Scientist: The target is a methyltransferase from Actinomycetota, possibly just one domain of it. The site is mostly strands, with flanking helices and loops.

The target sequence is: MNVLRDTHRALVPGGLLLDFHPISPPWPRVVARSGELGELRYQQFLDDLRATEGGMAETVRLGLFEPVASRTHEIAEHYDDPDDLLETWSNDEEEWMSVELERRLRSTAGPVDVVERLVFRLYRRLDVS

The starting minibinder, 78 residues long, is: EEEEEDEFVESWDELAKRIIEFIAEFDDDDDEDNPVVIQLHSRFTGRLPAALERAERSAARSGRRSIVIIIRRSSRRR

Structure prediction before any mutation:
Amino acid sequence: MNVLRDTHRALVPGGLLLDFHPISPPWPRVVARSGELGELRYQQFLDDLRATEGGMAETVRLGLFEPVASRTHEIAEHYDDPDDLLETWSNDEEEWMSVELERRLRSTAGPVDVVERLVFRLYRRLDVS
Amino acid sequence: EEEEEDEFVESWDELAKRIIEFIAEFDDDDDEDNPVVIQLHSRFTGRLPAALERAERSAARSGRRSIVIIIRRSSRRR
Repeated sequence: MNVLRDTHRALVPGGLLLDFHPISPPWPRVVARSGELGELRYQQFLDDLRATEGGMAETVRLGLFEPVASRTHEIAEHYDDPDDLLETWSNDEEEWMSVELERRLRSTAGPVDVVERLVFRLYRRLDVS
Repeated sequence: EEEEEDEFVESWDELAKRIIEFIAEFDDDDDEDNPVVIQLHSRFTGRLPAALERAERSAARSGRRSIVIIIRRSSRRR
């Protein structure tokens, strides 16, 4: 809730807030030239995200923000070296990568992509009456 | 029927540009220097902020928009 209070302070009535986050399933996919190597299953991240989405929904119920529009984009995050992907997506506090995916990545020569889907939600800051 | 289908984007700079364009589509009028706030989850803090700053600087020369980036932490249940 602190983030939403900071956001409210940073905007004036009529101002815009963009909130965005991944949408899964489908999970982010790791794709090499040989084909898809596996998925990054970040369920605990999504569970945490779902809890914070409740705060945004509450601000809408309270009349602090109103939804305006939403869009989705799929992005390919390119890695010339699979080791860079391993560093970026592993050893976080959230376990995203299976042992089998890690093994396949370490056996891959050449570039890999992580393809993930994001949703962008735009909200307008309302006057509180 | 508003199928806002996935547009495929190959770089963080291109994504940042699409974000700025999306915001501009709904930005009203005139403006008084009304900032836009973008909430980022901590997962995106390494890559997207720099791209948004580059896109914002380009837009500021033509549009005078301030963008405020706020980092949203993951909630922990325990």

Colleague: All the structures and binding effects here come from a prediction model, not from laboratory measurement.

Scientist: The first mutant has D6→Y, D28→E and I38→Y. Binder D6 hydrogen-bonds to target T72 and pairs with R117, D28 grazes target R124, and I38 rests on target L18.

Colleague: It ranks about level with the start, which stays. Y6 lies against target T72, E74 and R117, hydrogen-bonding to the arginine. E28 pairs with R124, and Y38 still covers L18. Trading one salt bridge for another may even out.

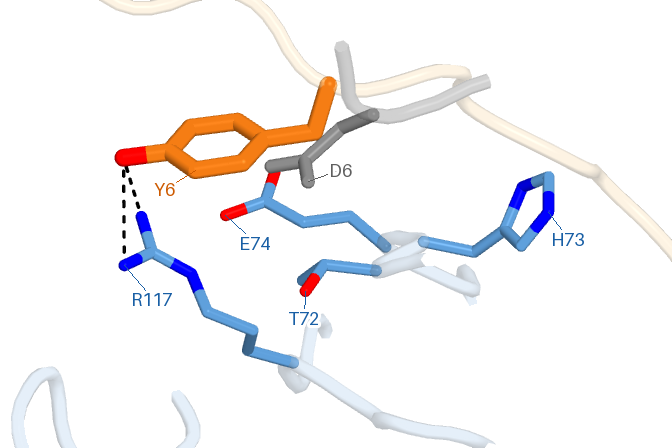
D6→Y beside target T72, H73, E74 and R117, with the old side chain gray, the new one orange and the target blue. Dashes in these pictures mark polar contacts in a single prediction; the description keeps to bonds found in a majority of the models.

Scientist: What about Q39→L, F44→Y and R76→Y? Q39 pairs its backbone with target L18, loop residue F44 touches target F20, P22 and L118, and R76 forms a salt bridge with target E93.

Colleague: This mutant is more likely to bind, by the model, and becomes the best design so far. L39 keeps the pairing and adds nonpolar contact with target L17. Y44 retains the ring's contacts and hydrogen-bonds to target E116, while Y76 hardly reaches E93. Either gain could help, but the substitutions aren't separated.

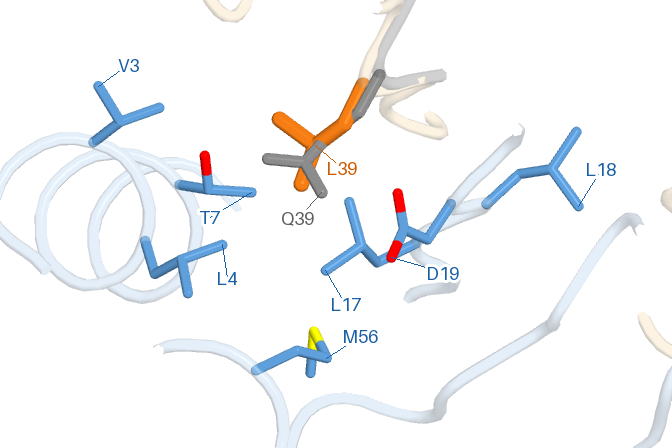
Q39→L among target V3, L4, T7, L17, L18, D19 and M56.

Scientist: On that background, E7→Y and I19→E? E7 pairs its backbone with target E74 and touches H73. I19, in the first helix, meets target F120.

Colleague: The pair ranks worse and is dropped. Y7 keeps the E74 pairing but loses a backbone hydrogen bond to H73. E19 gains a salt bridge with target R71 and a hydrogen bond to H73, yet putting a charge against F120 may cost more than those repay.

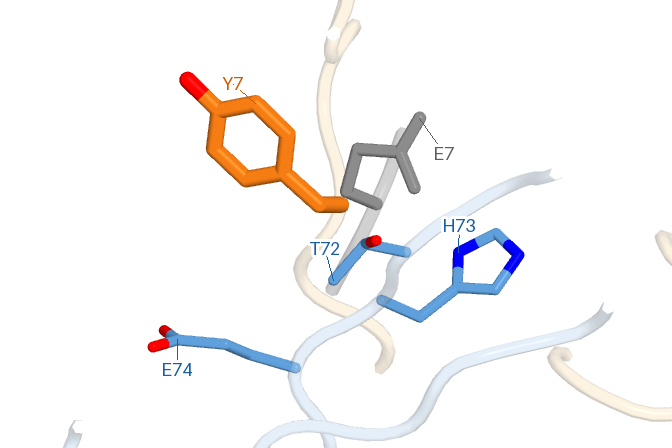
E7→Y beside target T72, H73 and E74.

Scientist: And I38→V alone, where the binder's second strand lies on target L18?

Colleague: The ranking hardly moves, so isoleucine stays. Valine still reaches L18, suggesting that a smaller nonpolar, strand-friendly side chain is enough.

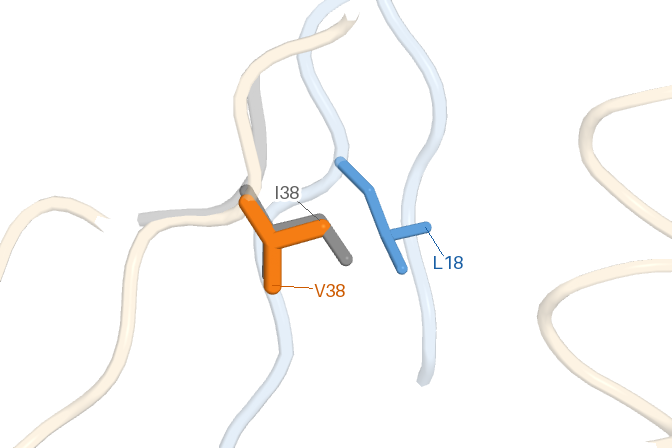
I38→V against target L18.

Scientist: Next come F22→L, I23→Y and D29→L. F22 spreads across target L18, A69, S70, R71, F120 and L122. I23 skims target L16 and L18, and D29 skims V12.

Colleague: There is no real change in rank, and none is kept. L22 holds only R71, Y23 stays peripheral, and L29 settles against target V12 and G14. Those new contacts may compensate, or the ring may matter less than its footprint suggests.

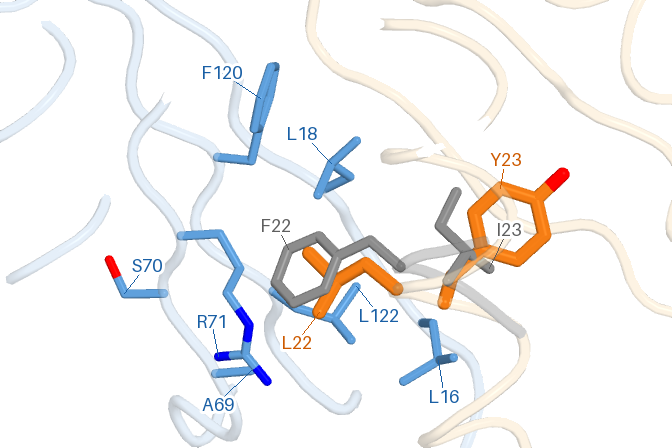
F22→L and I23→Y near target L16, L18, A69, S70, R71, F120 and L122.

Scientist: How about I38→T, R72→L and R77→A? I38 sits on target L18, R72 pairs with target D19, and R77 has no lasting contact.

Colleague: The model finds this one less likely to bind, so it is set aside. T38 still meets L18, while L72 only brushes target V3, and A77 target D48. The lost salt bridge or the hydroxyl beside a leucine could be responsible.

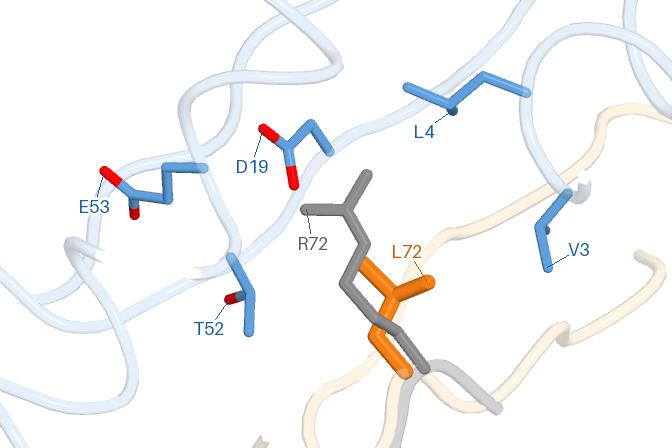
R72→L near target V3, L4, D19, T52 and E53.

Scientist: Then L15→R with L48→G? Binder L15 nestles among target F20, H73, I75 and F120, and L48, in the second helix, also touches F20.

Colleague: It ranks far worse and is discarded. The model cannot place the binder reliably, so there are no contacts to read. Arginine brings charge into a largely nonpolar patch, and glycine removes a side chain and tends to loosen helices. Either could do the damage.

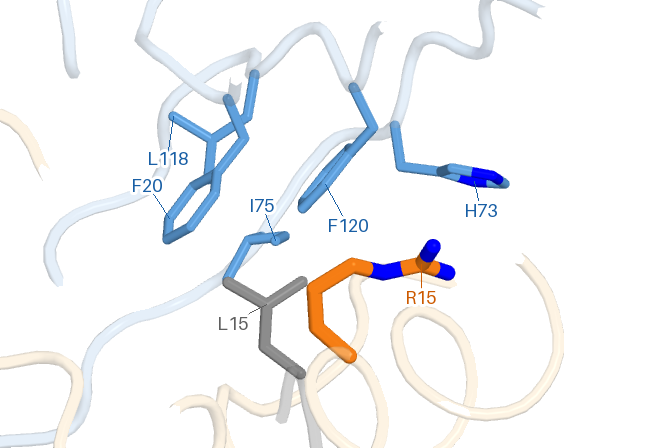
L15→R with target F20, H73, I75, L118 and F120.

Scientist: What does L15→N do by itself, in that same patch?

Colleague: It makes the binder less likely to bind, by the model, and leucine stays. N15 keeps only target I75, and binder E7 loses its backbone pairing with target E74. A short polar side chain probably fills the patch poorly and unsettles the neighbouring strand.

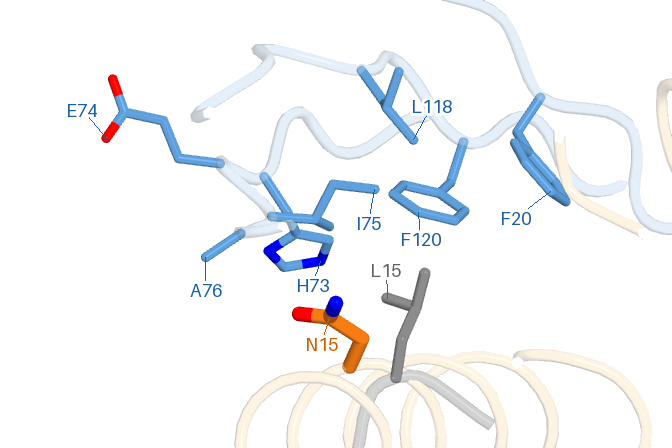
L15→N among target F20, H73, E74, I75, A76, L118 and F120.

Scientist: Take L48→I and Y76→F. L48 contacts target F20, and Y76 is just within reach of target E93.

Colleague: That is roughly a tie, and the best design so far stands. I48 draws back from F20, while F76 lies against target Q44 and D48. Both retain much of the old chemistry, which may be why they are tolerated.

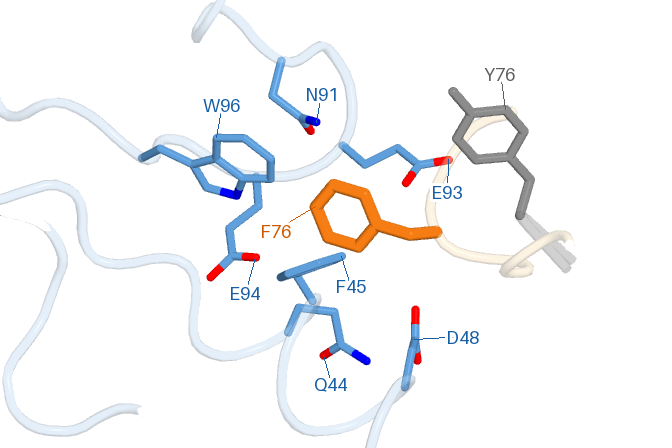
Y76→F near target Q44, F45, D48, N91, E93, E94 and W96.

Scientist: And E10→M with I38→E? Loop residue E10 grazes target A76, and I38 covers target L18.

Colleague: This mutant is far less likely to bind, by the model, which finds no dependable arrangement for the complex. It goes no further. I suspect the charge beside L18, since valine and tyrosine are tolerated at 38, but M10 can't be excluded.

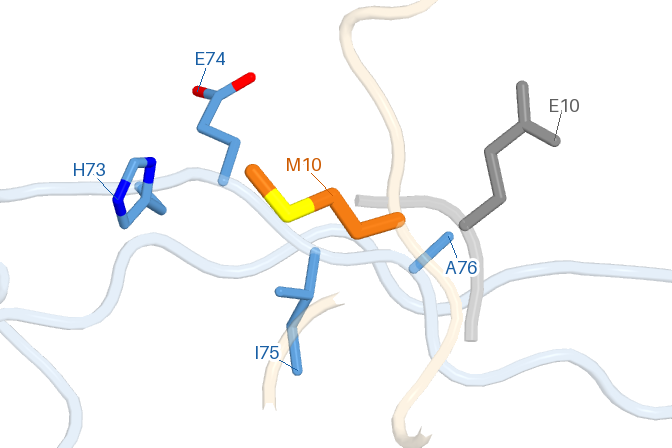
E10→M near target H73, E74, I75 and A76.

Scientist: What of L40→I? That leucine is in the second strand, against target F20.

Colleague: It ranks better and is now the best design so far. I40 makes only slight contact with F20, so the contacts don't explain the gain. Isoleucine's branching near the backbone suits strands, and may steady this one.

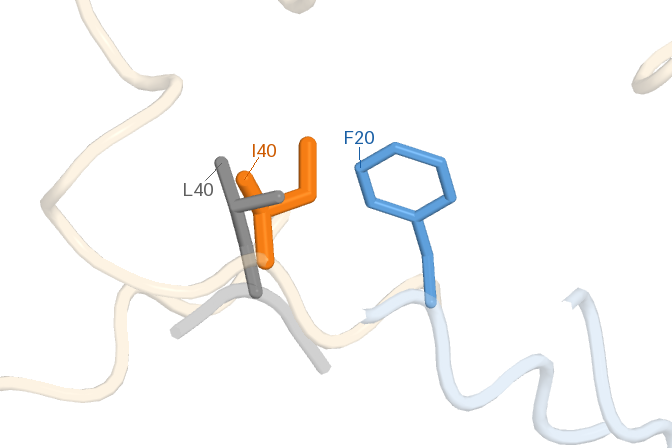
L40→I beside target F20.

Scientist: With I40 in place, F8→Y? F8 lies over target E74 and A76 from the first strand.

Colleague: The two rank about equally, and phenylalanine remains. Y8 touches E74 but no longer A76, and its hydroxyl appears to find no partner on the target.

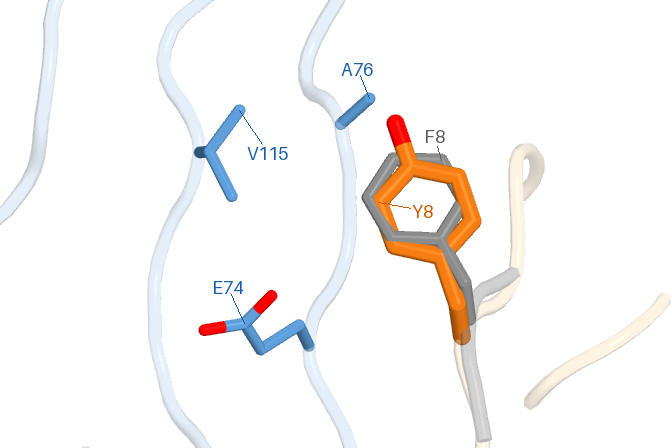
F8→Y near target E74, A76 and V115.

Scientist: Now F22→Q alone, replacing the ring that spans target L18, A69, S70, R71, F120 and L122.

Colleague: It ranks worse and isn't kept. Q22 reaches just R71 and F120. The mutant with leucine there also sheds contacts without falling in rank, so a polar amide on this partly greasy surface may be the greater problem.

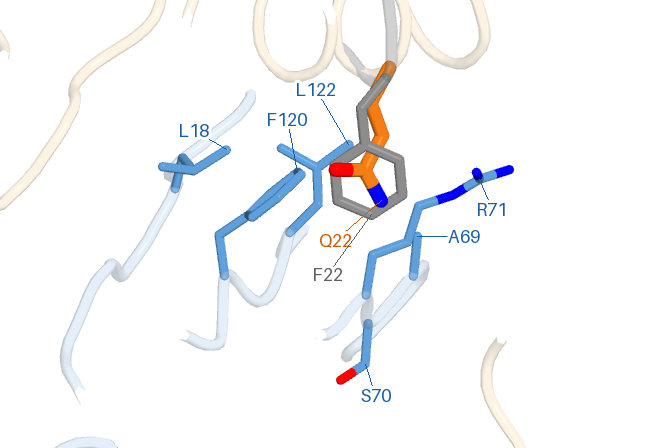
F22→Q with target L18, A69, S70, R71, F120 and L122.

Scientist: And L48→Y, at the second helix's contact with target F20?

Colleague: By the model it is less likely to bind, so L48 stays. Y48 still touches F20, but binder L15 no longer does. The larger ring may crowd a cluster that accommodates leucine or isoleucine.

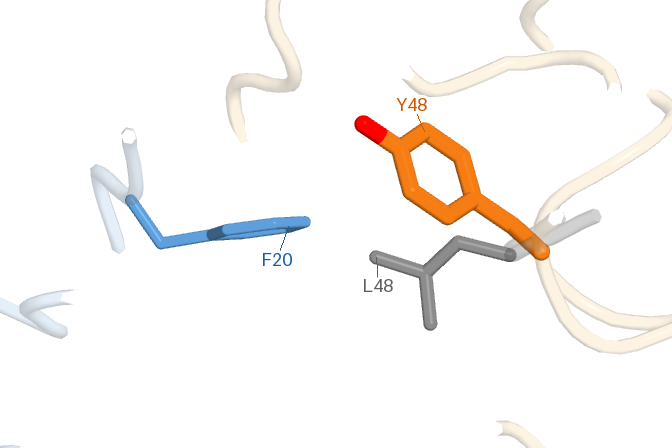
L48→Y against target F20.

Scientist: Consider I19→L, I38→R and R73→Y. I19 touches target F120, I38 touches target L18, and R73 brushes target D48.

Colleague: The mutant ranks far worse, with no trustworthy placement, and is abandoned. Like the glutamate mutant, it puts a charge at 38 beside L18. That is a plausible shared cause, though neither substitution appears alone.

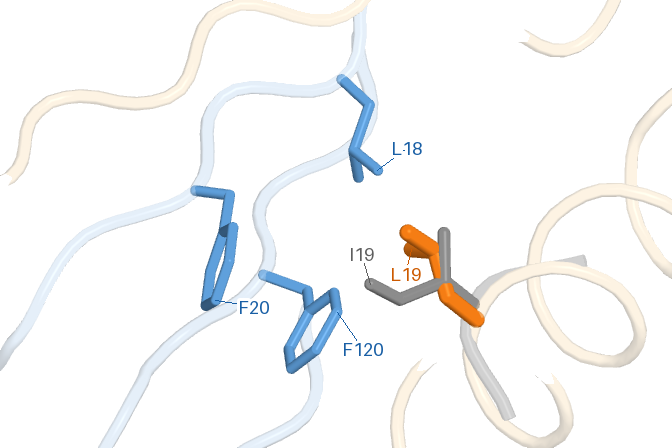
I19→L near target L18, F20 and F120.

Scientist: What about I19→M and D28→Q? I19 has its contact with target F120, and D28 here forms a salt bridge with target R124.

Colleague: Together they rank better and give the new best design so far. M19 reaches target L18 and F20 as well as F120, while Q28 gives up the salt bridge. Methionine's long, flexible side chain probably fills the nonpolar patch more fully, although Q28 may contribute.

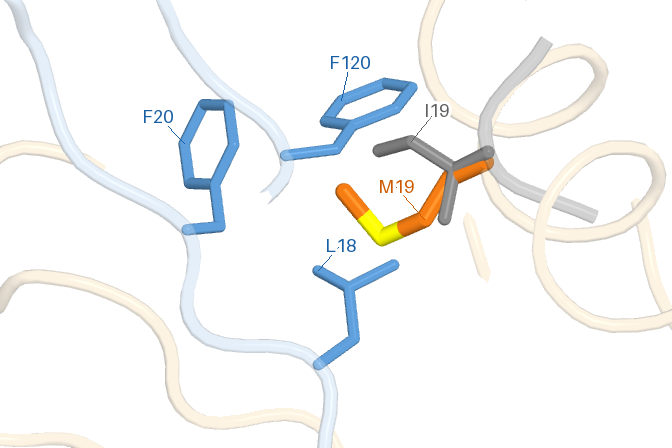
I19→M among target L18, F20 and F120.

Scientist: From there, E7→V, F22→A and Y76→R? E7 touches target H73 and pairs with E74, F22 has its broad footprint, and Y76 now rests on target Q44.

Colleague: The rank is essentially unchanged, and none carries forward. V7 adds backbone pairing with target T72, A22 keeps only F120, and R76 merely grazes target E93. The longer pairing may offset the missing ring, but F22 does not seem indispensable.

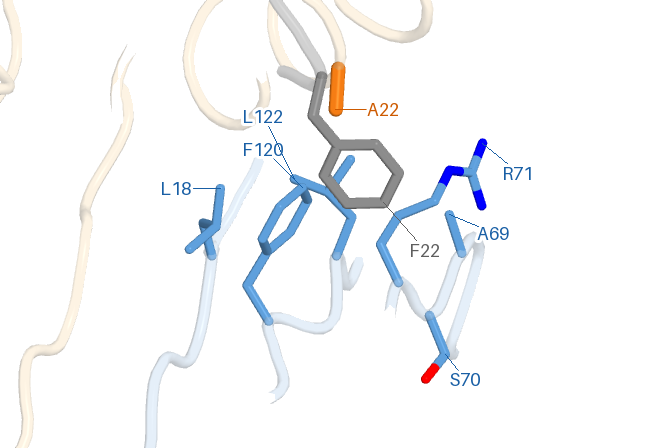
F22→A with target L18, A69, S70, R71, F120 and L122.

Scientist: How do E3→V, V37→I and R73→P fare? E3 and R73 have no lasting contacts in this design. V37 touches target T7, L11 and L17, and pairs its backbone with L16 and L18.

Colleague: This mutant is more likely to bind, by the model, and all three are kept. Binder V3 stays clear of the target, I37 retains valine's contacts, and P73 meets target D48. Binder I71 now touches target V3, and Y76 touches target L4 and hydrogen-bonds to D19, replacing R72 as its partner. Proline may reposition the third helix, or isoleucine may fit more snugly, but the credit can't be divided.

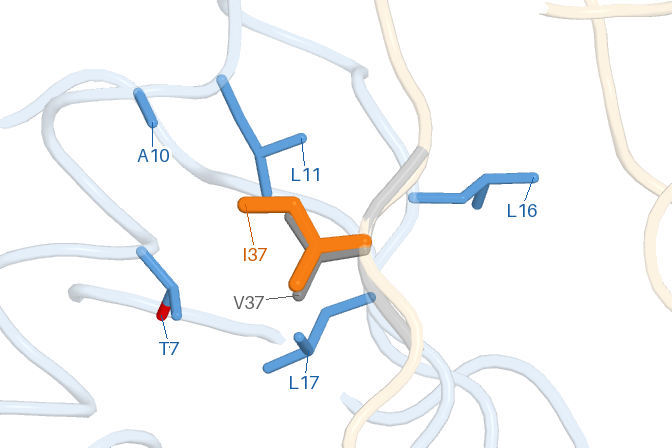
V37→I among target T7, A10, L11, L16 and L17.

Scientist: Which design is best overall?

Colleague: That one, and it ranks far better than the start. It carries E3→V, I19→M, D28→Q, V37→I, Q39→L, L40→I, F44→Y, R73→P and R76→Y.

Its sequence is: EEVEEDEFVESWDELAKRMIEFIAEFDQDDDEDNPVIILIHSRYTGRLPAALERAERSAARSGRRSIVIIIRPSSYRR

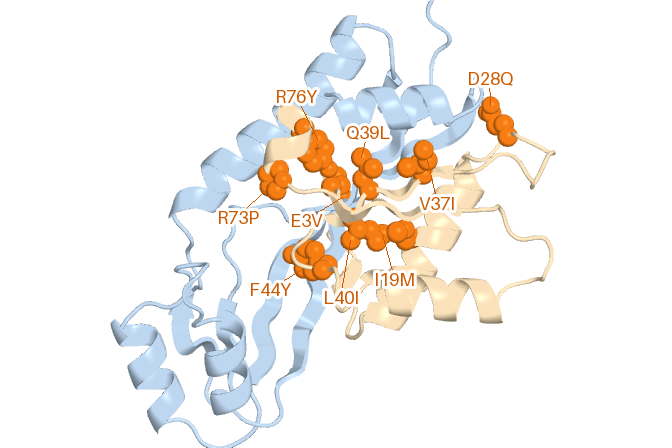
The whole final complex, with the target pale blue, the binder pale orange and side chains that differ from the start as orange spheres.

Scientist: So what does this target want from a binder?

Colleague: The predictions favor backbone pairing along two target strands: binder 7 and 9 with T72, E74 and A76, and binder 37, 39 and 41 with L16, L18 and F20. Between them, target L18, F20 and F120 want nonpolar cover. That means leucine at binder 15, methionine at 19, an uncharged hydrophobic residue at 38, and leucine or isoleucine at 48. The second strand does well with isoleucine at 37 and 40 and leucine at 39.

Around that core, the best design has Y44 hydrogen-bonding to target E116 and Y76 to target D19, though neither is shown to be essential. Position 22 seems more forgiving of smaller size than of polarity. The predictions argue against polar residues at 15 and 22 and a bulky ring at 48. Less certainly, since other substitutions accompany them, they also disfavor charge at 15, 19 or 38 and glycine at 48.